# Mutations in a nanobody designed against a DUF2294 domain-containing protein

The starting design was a 120-residue nanobody positioned against helices and loops of a DUF2294 domain-containing protein from the Terrabacteria group. All structures and outcomes described here were computed, not measured, and real binding may differ.

Target sequence: MSKISIATEQLEKILSPKIKSIYKKQLEHQLSNISYRLFERTLVVILEGTVTPPEQLLKQSNCQQLAEQVRRAIDRIIQPQIKTTIEEAMNVKVIDFLSDTTIDTNRTAAIAIFEFHPKTDSDEK

Starting nanobody: QVQLQESGGGLVQAGGSLRLSCAASGSGTSKLILGWYRQAPGKEREFVAGINKNGLTLYADSVKGRFTISRDNDTVYLQMNSLKPEDTAVYYCAASKDLIDRANGEPDYWGQGTQVTVSS

The two are predicted to dock like this:
Amino acid sequence: MSKISIATEQLEKILSPKIKSIYKKQLEHQLSNISYRLFERTLVVILEGTVTPPEQLLKQSNCQQLAEQVRRAIDRIIQPQIKTTIEEAMNVKVIDFLSDTTIDTNRTAAIAIFEFHPKTDSDEK
Amino acid sequence: QVQLQESGGGLVQAGGSLRLSCAASGSGTSKLILGWYRQAPGKEREFVAGINKNGLTLYADSVKGRFTISRDNDTVYLQMNSLKPEDTAVYYCAASKDLIDRANGEPDYWGQGTQVTVSS
């Protein structure tokens, strides 16, 4: 199996403007950083600064449960758009997309697992 | 249906350069990954380089740093610098739907091939 070797700089150039645009358009919110690690058929994306100021205010004001409800709703709306962005920008099919947000550290982690298309018998190594 | 037409092959001295071109035509070509494979005499066809519509590139380790793939709409180019005799092969343009499996899978479409010969 050939190693999939895509430089982090390429992923940043191709994906980050598109993902930042999702947050800008949907939430008028600016992310602080997006990091990528691709290994085999797995793309890990770390989004820094995804928690919005109203959510931080709710958390700081002893409204933890409401902050968590808002975060779950935001993630349910945004994460499918991130999945689609990855699929279209990279020409891949994502068979599993797993994500969660840690409000305390203002960080969202996402894992996209790509579909594998094995070689045909005529391409055997 | 997608058709691929290569050009730019030829004879060149070691250390020299060549630029291959491939024009893709047909339905849906803008969504395909375009790229190059090569086959030397007596060897299996091997992946060389690929590029998608967004400029995301892949290279075989043997050519990284020497070859540069680029794309203008449905035309793909392979700039081959610092050529070595072992780069001698028939170079095939290829198109695929999936970037991740490109180096391991069979492309969906092939061109006819263009000969590149690097003399010592």

Residues are numbered sequentially along each chain. Binder Lys31 and Ile33 (CDR1) and Asn52 and Asn54 (CDR2) gathered around target Ala89 and Asn91, while binder Leu56, Thr57 and Leu58 lay along the target's N-terminal region. CDR3 ran from target Met90 toward the C-terminal tail. Each round mutated the best nanobody so far, termed the parent sequence.

## Round 1: Ile100Tyr

Ile100, in CDR3, packed against target Phe114. In the Ile100Tyr variant, predicted recognition of the target was better, and it became the parent sequence. The tyrosine contacted target Ile4, Glu40, Arg41, Val92, Phe114 and Phe116 and hydrogen-bonded to the Glu40 backbone. Binder Lys97 also gained a backbone hydrogen bond to target Asn91. The larger ring probably filled a hydrophobic site whose polar edge suited its hydroxyl.

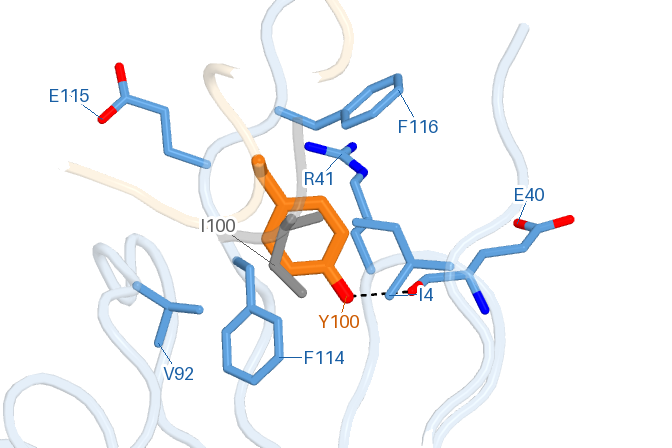
Ile100Tyr (old side chain gray, new orange) with target Ile4, Glu40, Arg41, Val92, Phe114 and Phe116 (blue). These views use one predicted model apiece and draw its polar contacts as dashes; the discussion ignores those that don't recur across predictions.

## Round 2: Glu106Arg

Glu106, in CDR3, had initially sat near the like-charged target Asp123 but now had no steady contact. Relative to the parent sequence, Glu106Arg seemed to leave predicted complex formation unaffected, and it was not kept. The arginine only grazed target Asp123, apparently too loosely for the opposite charges to matter.

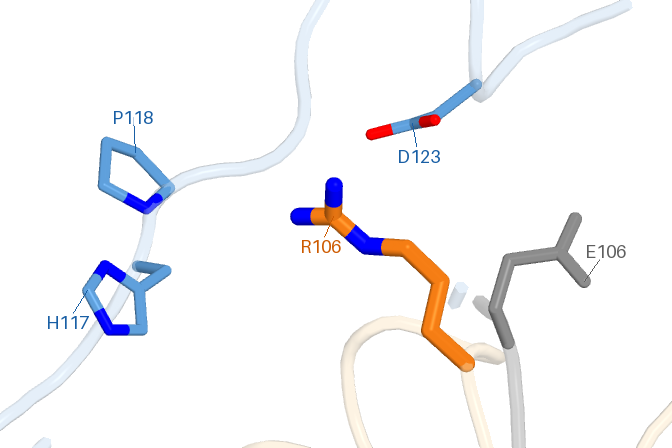
Glu106Arg with target His117, Pro118 and Asp123.

## Round 3: Leu58Asn

Leu58, in CDR2, rested on target Ile6. The modelled consequence of Leu58Asn for complex formation was negligible, and leucine stayed. Asparagine brushed target Lys3, Ile4 and Ser5, suggesting that the lost hydrophobic contact had contributed little.

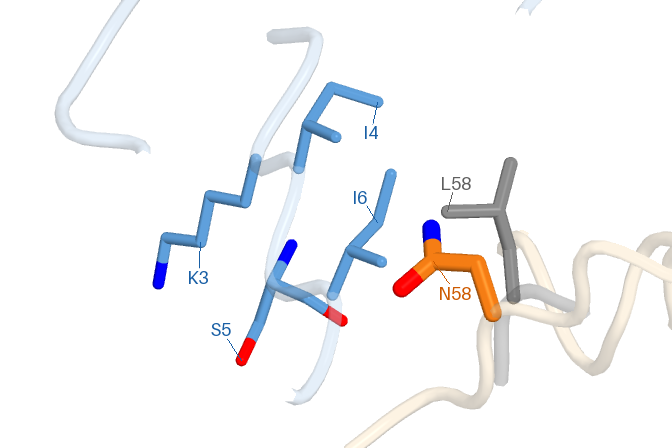
Leu58Asn with target Lys3, Ile4, Ser5 and Ile6.

## Round 4: Leu56Tyr and Lys97Ile

Leu56, in CDR2, packed among target Ile6, Gln10, Ile14 and Met90, and the backbone of Lys97, in CDR3, bonded to target Asn91. Predicted affinity after Leu56Tyr and Lys97Ile stood far below that of the parent sequence, and both were discarded. The variant could not be placed reliably on the target. Tyrosine may have crowded the leucine's site, but the two effects could not be separated.

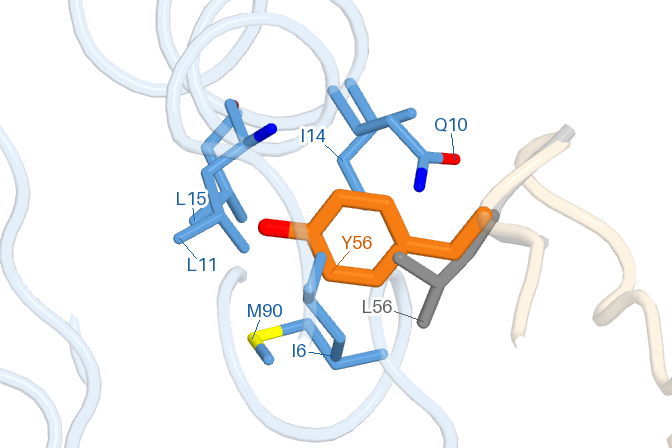
Leu56Tyr, laid onto the parent's pose, with target Ile6, Gln10, Ile14 and Met90.

## Round 5: Ile33Met

Ile33, in CDR1, lay against target Asn91. In the Ile33Met variant, computed recognition of the target was poorer, so isoleucine remained. Methionine scarcely reached that asparagine, perhaps because a flexible chain supported it less well than a compact, branched one.

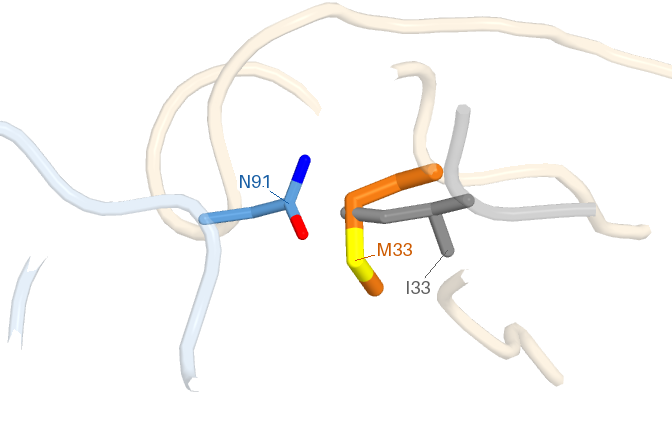
Ile33Met with target Asn91.

## Round 6: Ile33Phe and Leu56His

Ile33 contacted target Asn91, and Leu56 occupied the patch around target Ile6, Ile14 and Met90. Together, Ile33Phe and Leu56His seemed to strongly disfavor predicted complex formation, and neither was retained. No dependable binding arrangement emerged. Either ring could have fitted poorly in place of an aliphatic side chain.

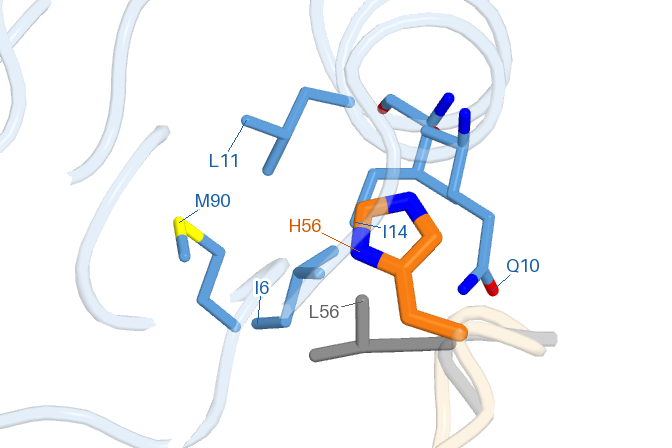
Leu56His, laid onto the parent's pose, with target Ile6, Gln10, Ile14 and Met90.

## Round 7: Leu58Tyr

Leu58 packed against target Ile6. Leu58Tyr brought a loss in modelled complex formation and was dropped. Tyrosine touched target Ile4 and Ile6 and hydrogen-bonded to the Met90 backbone. The nanobody also shifted, forming hydrogen bonds from its Lys53 to target Glu88 and from its Tyr59 to target Ser5. Accommodating the ring may have cost more than these contacts returned.

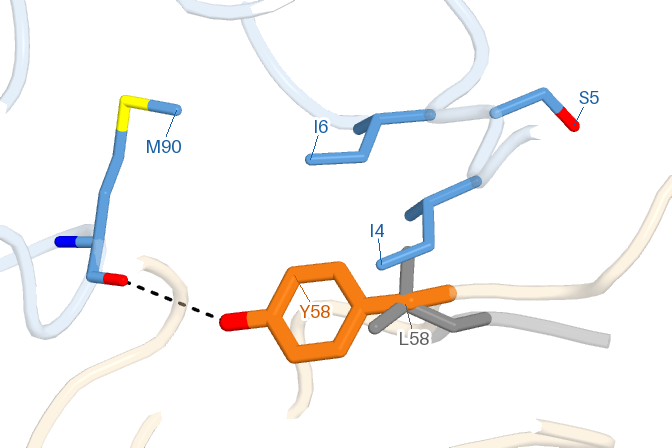
Leu58Tyr with target Ile4, Ser5, Ile6 and Met90.

## Round 8: Leu56Ile

Leu56 touched target Ile6, Gln10, Ile14 and Met90. Expected affinity after Leu56Ile fell below that of the parent sequence, which was retained. Isoleucine kept the hydrophobic partners but lost target Gln10, and the bond from binder Lys97 to target Asn91 disappeared. Since the two side chains are isomers, shape probably mattered here.

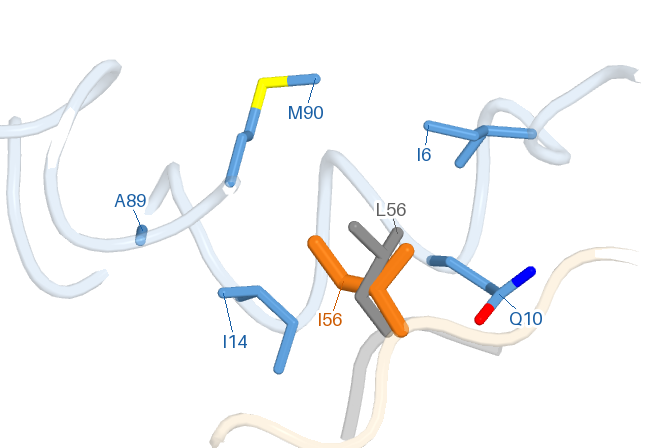
Leu56Ile with target Ile6, Gln10, Ile14 and Met90.

## Round 9: Leu56Phe

The same CDR2 leucine, seated between target Ile6, Gln10, Ile14 and Met90, was changed to phenylalanine. In this variant, predicted recognition was much poorer, and it was set aside. The ring kept those partners and added target Leu11. Binder Asn54 and Asp61 gained hydrogen bonds, but Asn54 lost target Ile14 and binder Lys97 lost target Asn91. The extra bulk plausibly disturbed neighboring contacts, consistent with a site fitted to leucine.

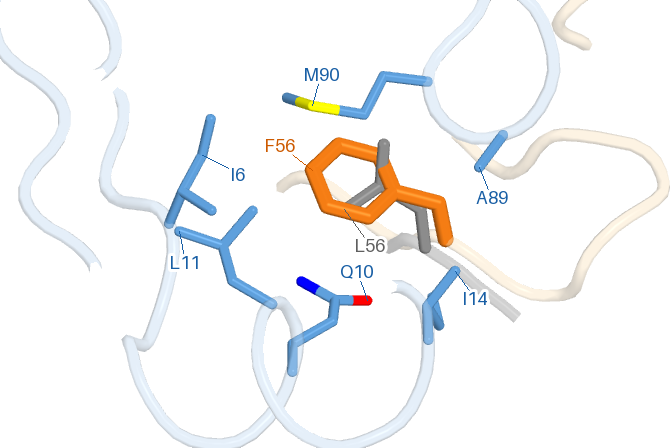
Leu56Phe with target Ile6, Gln10, Leu11, Ile14 and Met90.

## Round 10: Leu99Met and Tyr100Ile

In CDR3, Leu99 packed on target Ile4 and Val92 and paired backbones with target Asn91, while Tyr100 filled the site around target Phe114. Leu99Met with Tyr100Ile appeared to strongly disfavor modelled complex formation, and the pair was rejected. Methionine kept only the backbone bond, isoleucine reached only target Val92 and Phe114, and binder Lys97 lost its bond. Undoing round 1 probably explained part of the loss, leaving methionine's share uncertain.

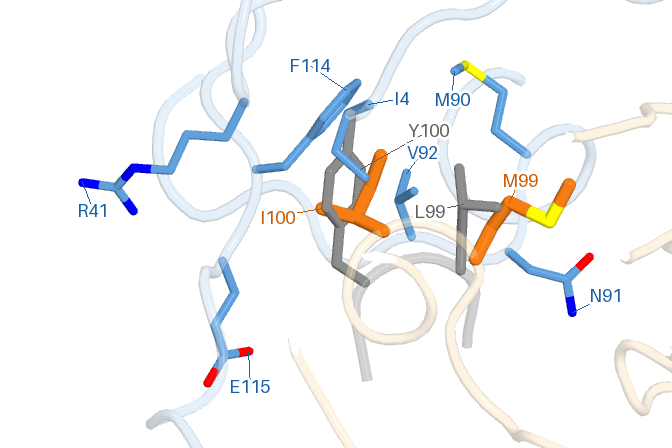
Leu99Met and Tyr100Ile with target Ile4, Arg41, Asn91, Val92 and Phe114.

## Round 11: Leu99Val and Asn104Arg

Leu99 contacted target Ile4, Asn91 and Val92, whereas Asn104, also in CDR3, grazed target His117 and Pro118. The computed consequence of Leu99Val with Asn104Arg was a loss in complex formation, and neither was carried forward. Valine held target Asn91 and Val92 but missed Ile4. Arginine packed on target His117, and binder Lys64 bonded to target Ser5. Valine's shorter reach may have been responsible, although neither mutation was tested alone.

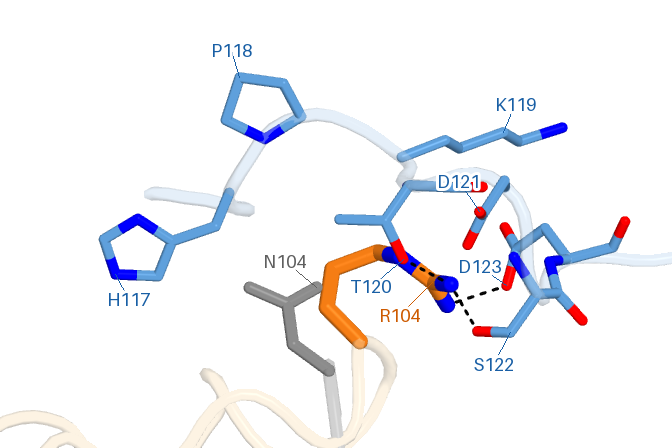
Asn104Arg with target His117, Pro118 and Lys119.

## Round 12: Leu99Tyr

Leu99 bridged target Ile4 and Val92 beside its backbone bond to target Asn91. Predicted affinity after Leu99Tyr stood below that of the parent sequence, so leucine stayed. Tyrosine retained only target Val92, and the nanobody moved, bringing its Phe47 and Asp61 against the target's N-terminus. Binder Tyr100 lost target Ile4 and its bond to Glu40, suggesting that the new ring dislodged its neighbor.

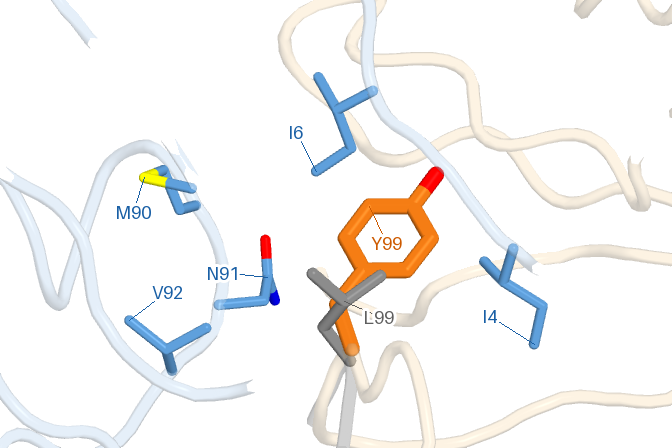
Leu99Tyr with target Ile4, Asn91 and Val92.

## Round 13: Thr57Phe

Thr57, in CDR2, hydrogen-bonded to target Gln10 through its backbone and side chain. In the Thr57Phe variant, modelled recognition was better, and it became the parent sequence. Phenylalanine preserved the backbone bond and packed against the glutamine. Covering this helical residue with a ring apparently outweighed the hydroxyl's bond, for which water can compete.

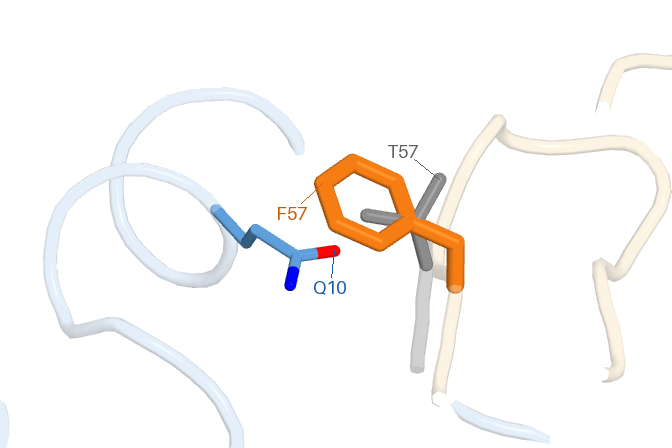
Thr57Phe with target Gln10.

## Round 14: Leu99Tyr with Phe57 present

In the new parent sequence, Leu99 packed on target Val92 and paired backbones with target Asn91. Here Leu99Tyr seemed to strongly disfavor predicted complex formation and was not kept. The backbone bond survived, but packing on target Val92 did not, while binder Asp101 gained contact with target His117. As in round 12, tyrosine appeared to fit this space poorly.

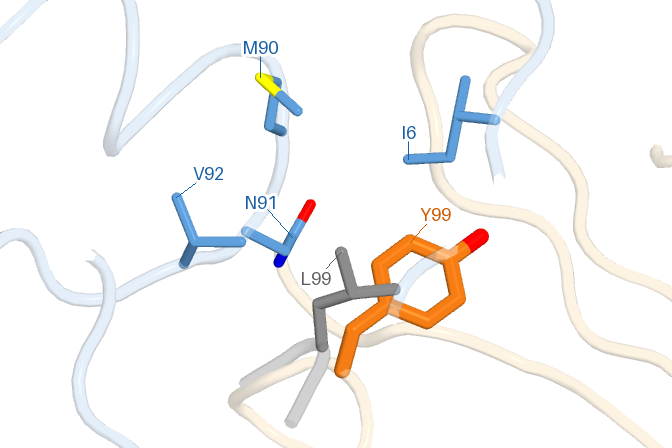
Leu99Tyr with target Ile6, Met90, Asn91 and Val92.

## Round 15: Asn104Ser

Asn104 now only skimmed target Lys119. Asn104Ser made no appreciable difference to computed complex formation, and asparagine remained. Serine made the same marginal contact, as might be expected of a small polar exchange at the rim.

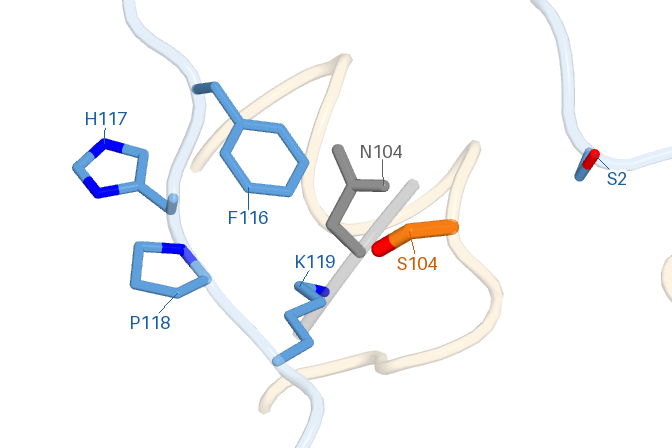
Asn104Ser with target Phe116, His117 and Lys119.

## Round 16: Arg102Tyr and Glu106Arg

In CDR3, Arg102 grazed target Met1, and Glu106 had no stable partner. Predicted affinity after Arg102Tyr and Glu106Arg stood above that of the parent sequence, and both were kept. Tyrosine made no steady contact, whereas arginine hydrogen-bonded to the backbones of target His117 and Pro118 and packed on His117 and Lys119. Arginine's length and hydrogen-bond donors suit exposed backbone carbonyls. However, Glu106Arg alone had been neutral on an earlier parent, so the gain could not be assigned to either mutation.

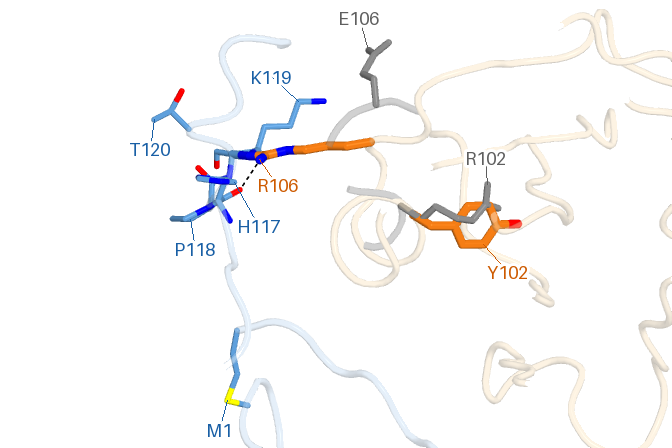
Arg102Tyr and Glu106Arg with target Met1, His117, Pro118 and Lys119.

## The final design and the target's preferences

The best design carried Thr57Phe, Ile100Tyr, Arg102Tyr and Glu106Arg. It was predicted to bind far better than the starting design, with a confidently modelled interface.

Final nanobody: QVQLQESGGGLVQAGGSLRLSCAASGSGTSKLILGWYRQAPGKEREFVAGINKNGLFLYADSVKGRFTISRDNDTVYLQMNSLKPEDTAVYYCAASKDLYDYANGRPDYWGQGTQVTVSS

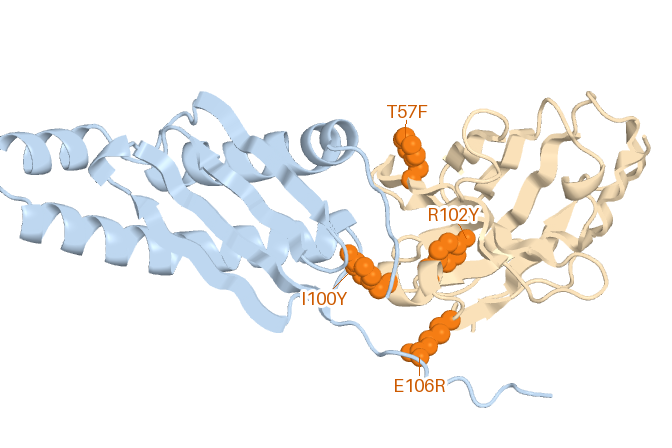
The final complex, with the target pale blue, the binder pale orange and the mutated side chains as orange spheres.

The predictions favored a core around target Ala89 and Asn91, held by hydrogen bonds from binder Asn52 and Asn54 and the backbones of Lys31, Lys97 and Leu99, with Ile33 packed alongside. They favored leucine at binder position 56, against target Ile6 and Met90, and at 99, against target Ile4 and Val92. Aromatic rings were preferred at binder position 100, where tyrosine combined packing near target Phe114 with a backbone-directed hydrogen bond, and at 57, over target Gln10. Arginine at 106 engaged the target's tail, with a predicted gain seen only alongside Tyr102.

Binder positions 58 and 104 tolerated small polar residues. The predictions argued against rings at 56, 58 and 99, isoleucine at 56 and methionine at 33, and against added contacts that came at the cost of shifting the core.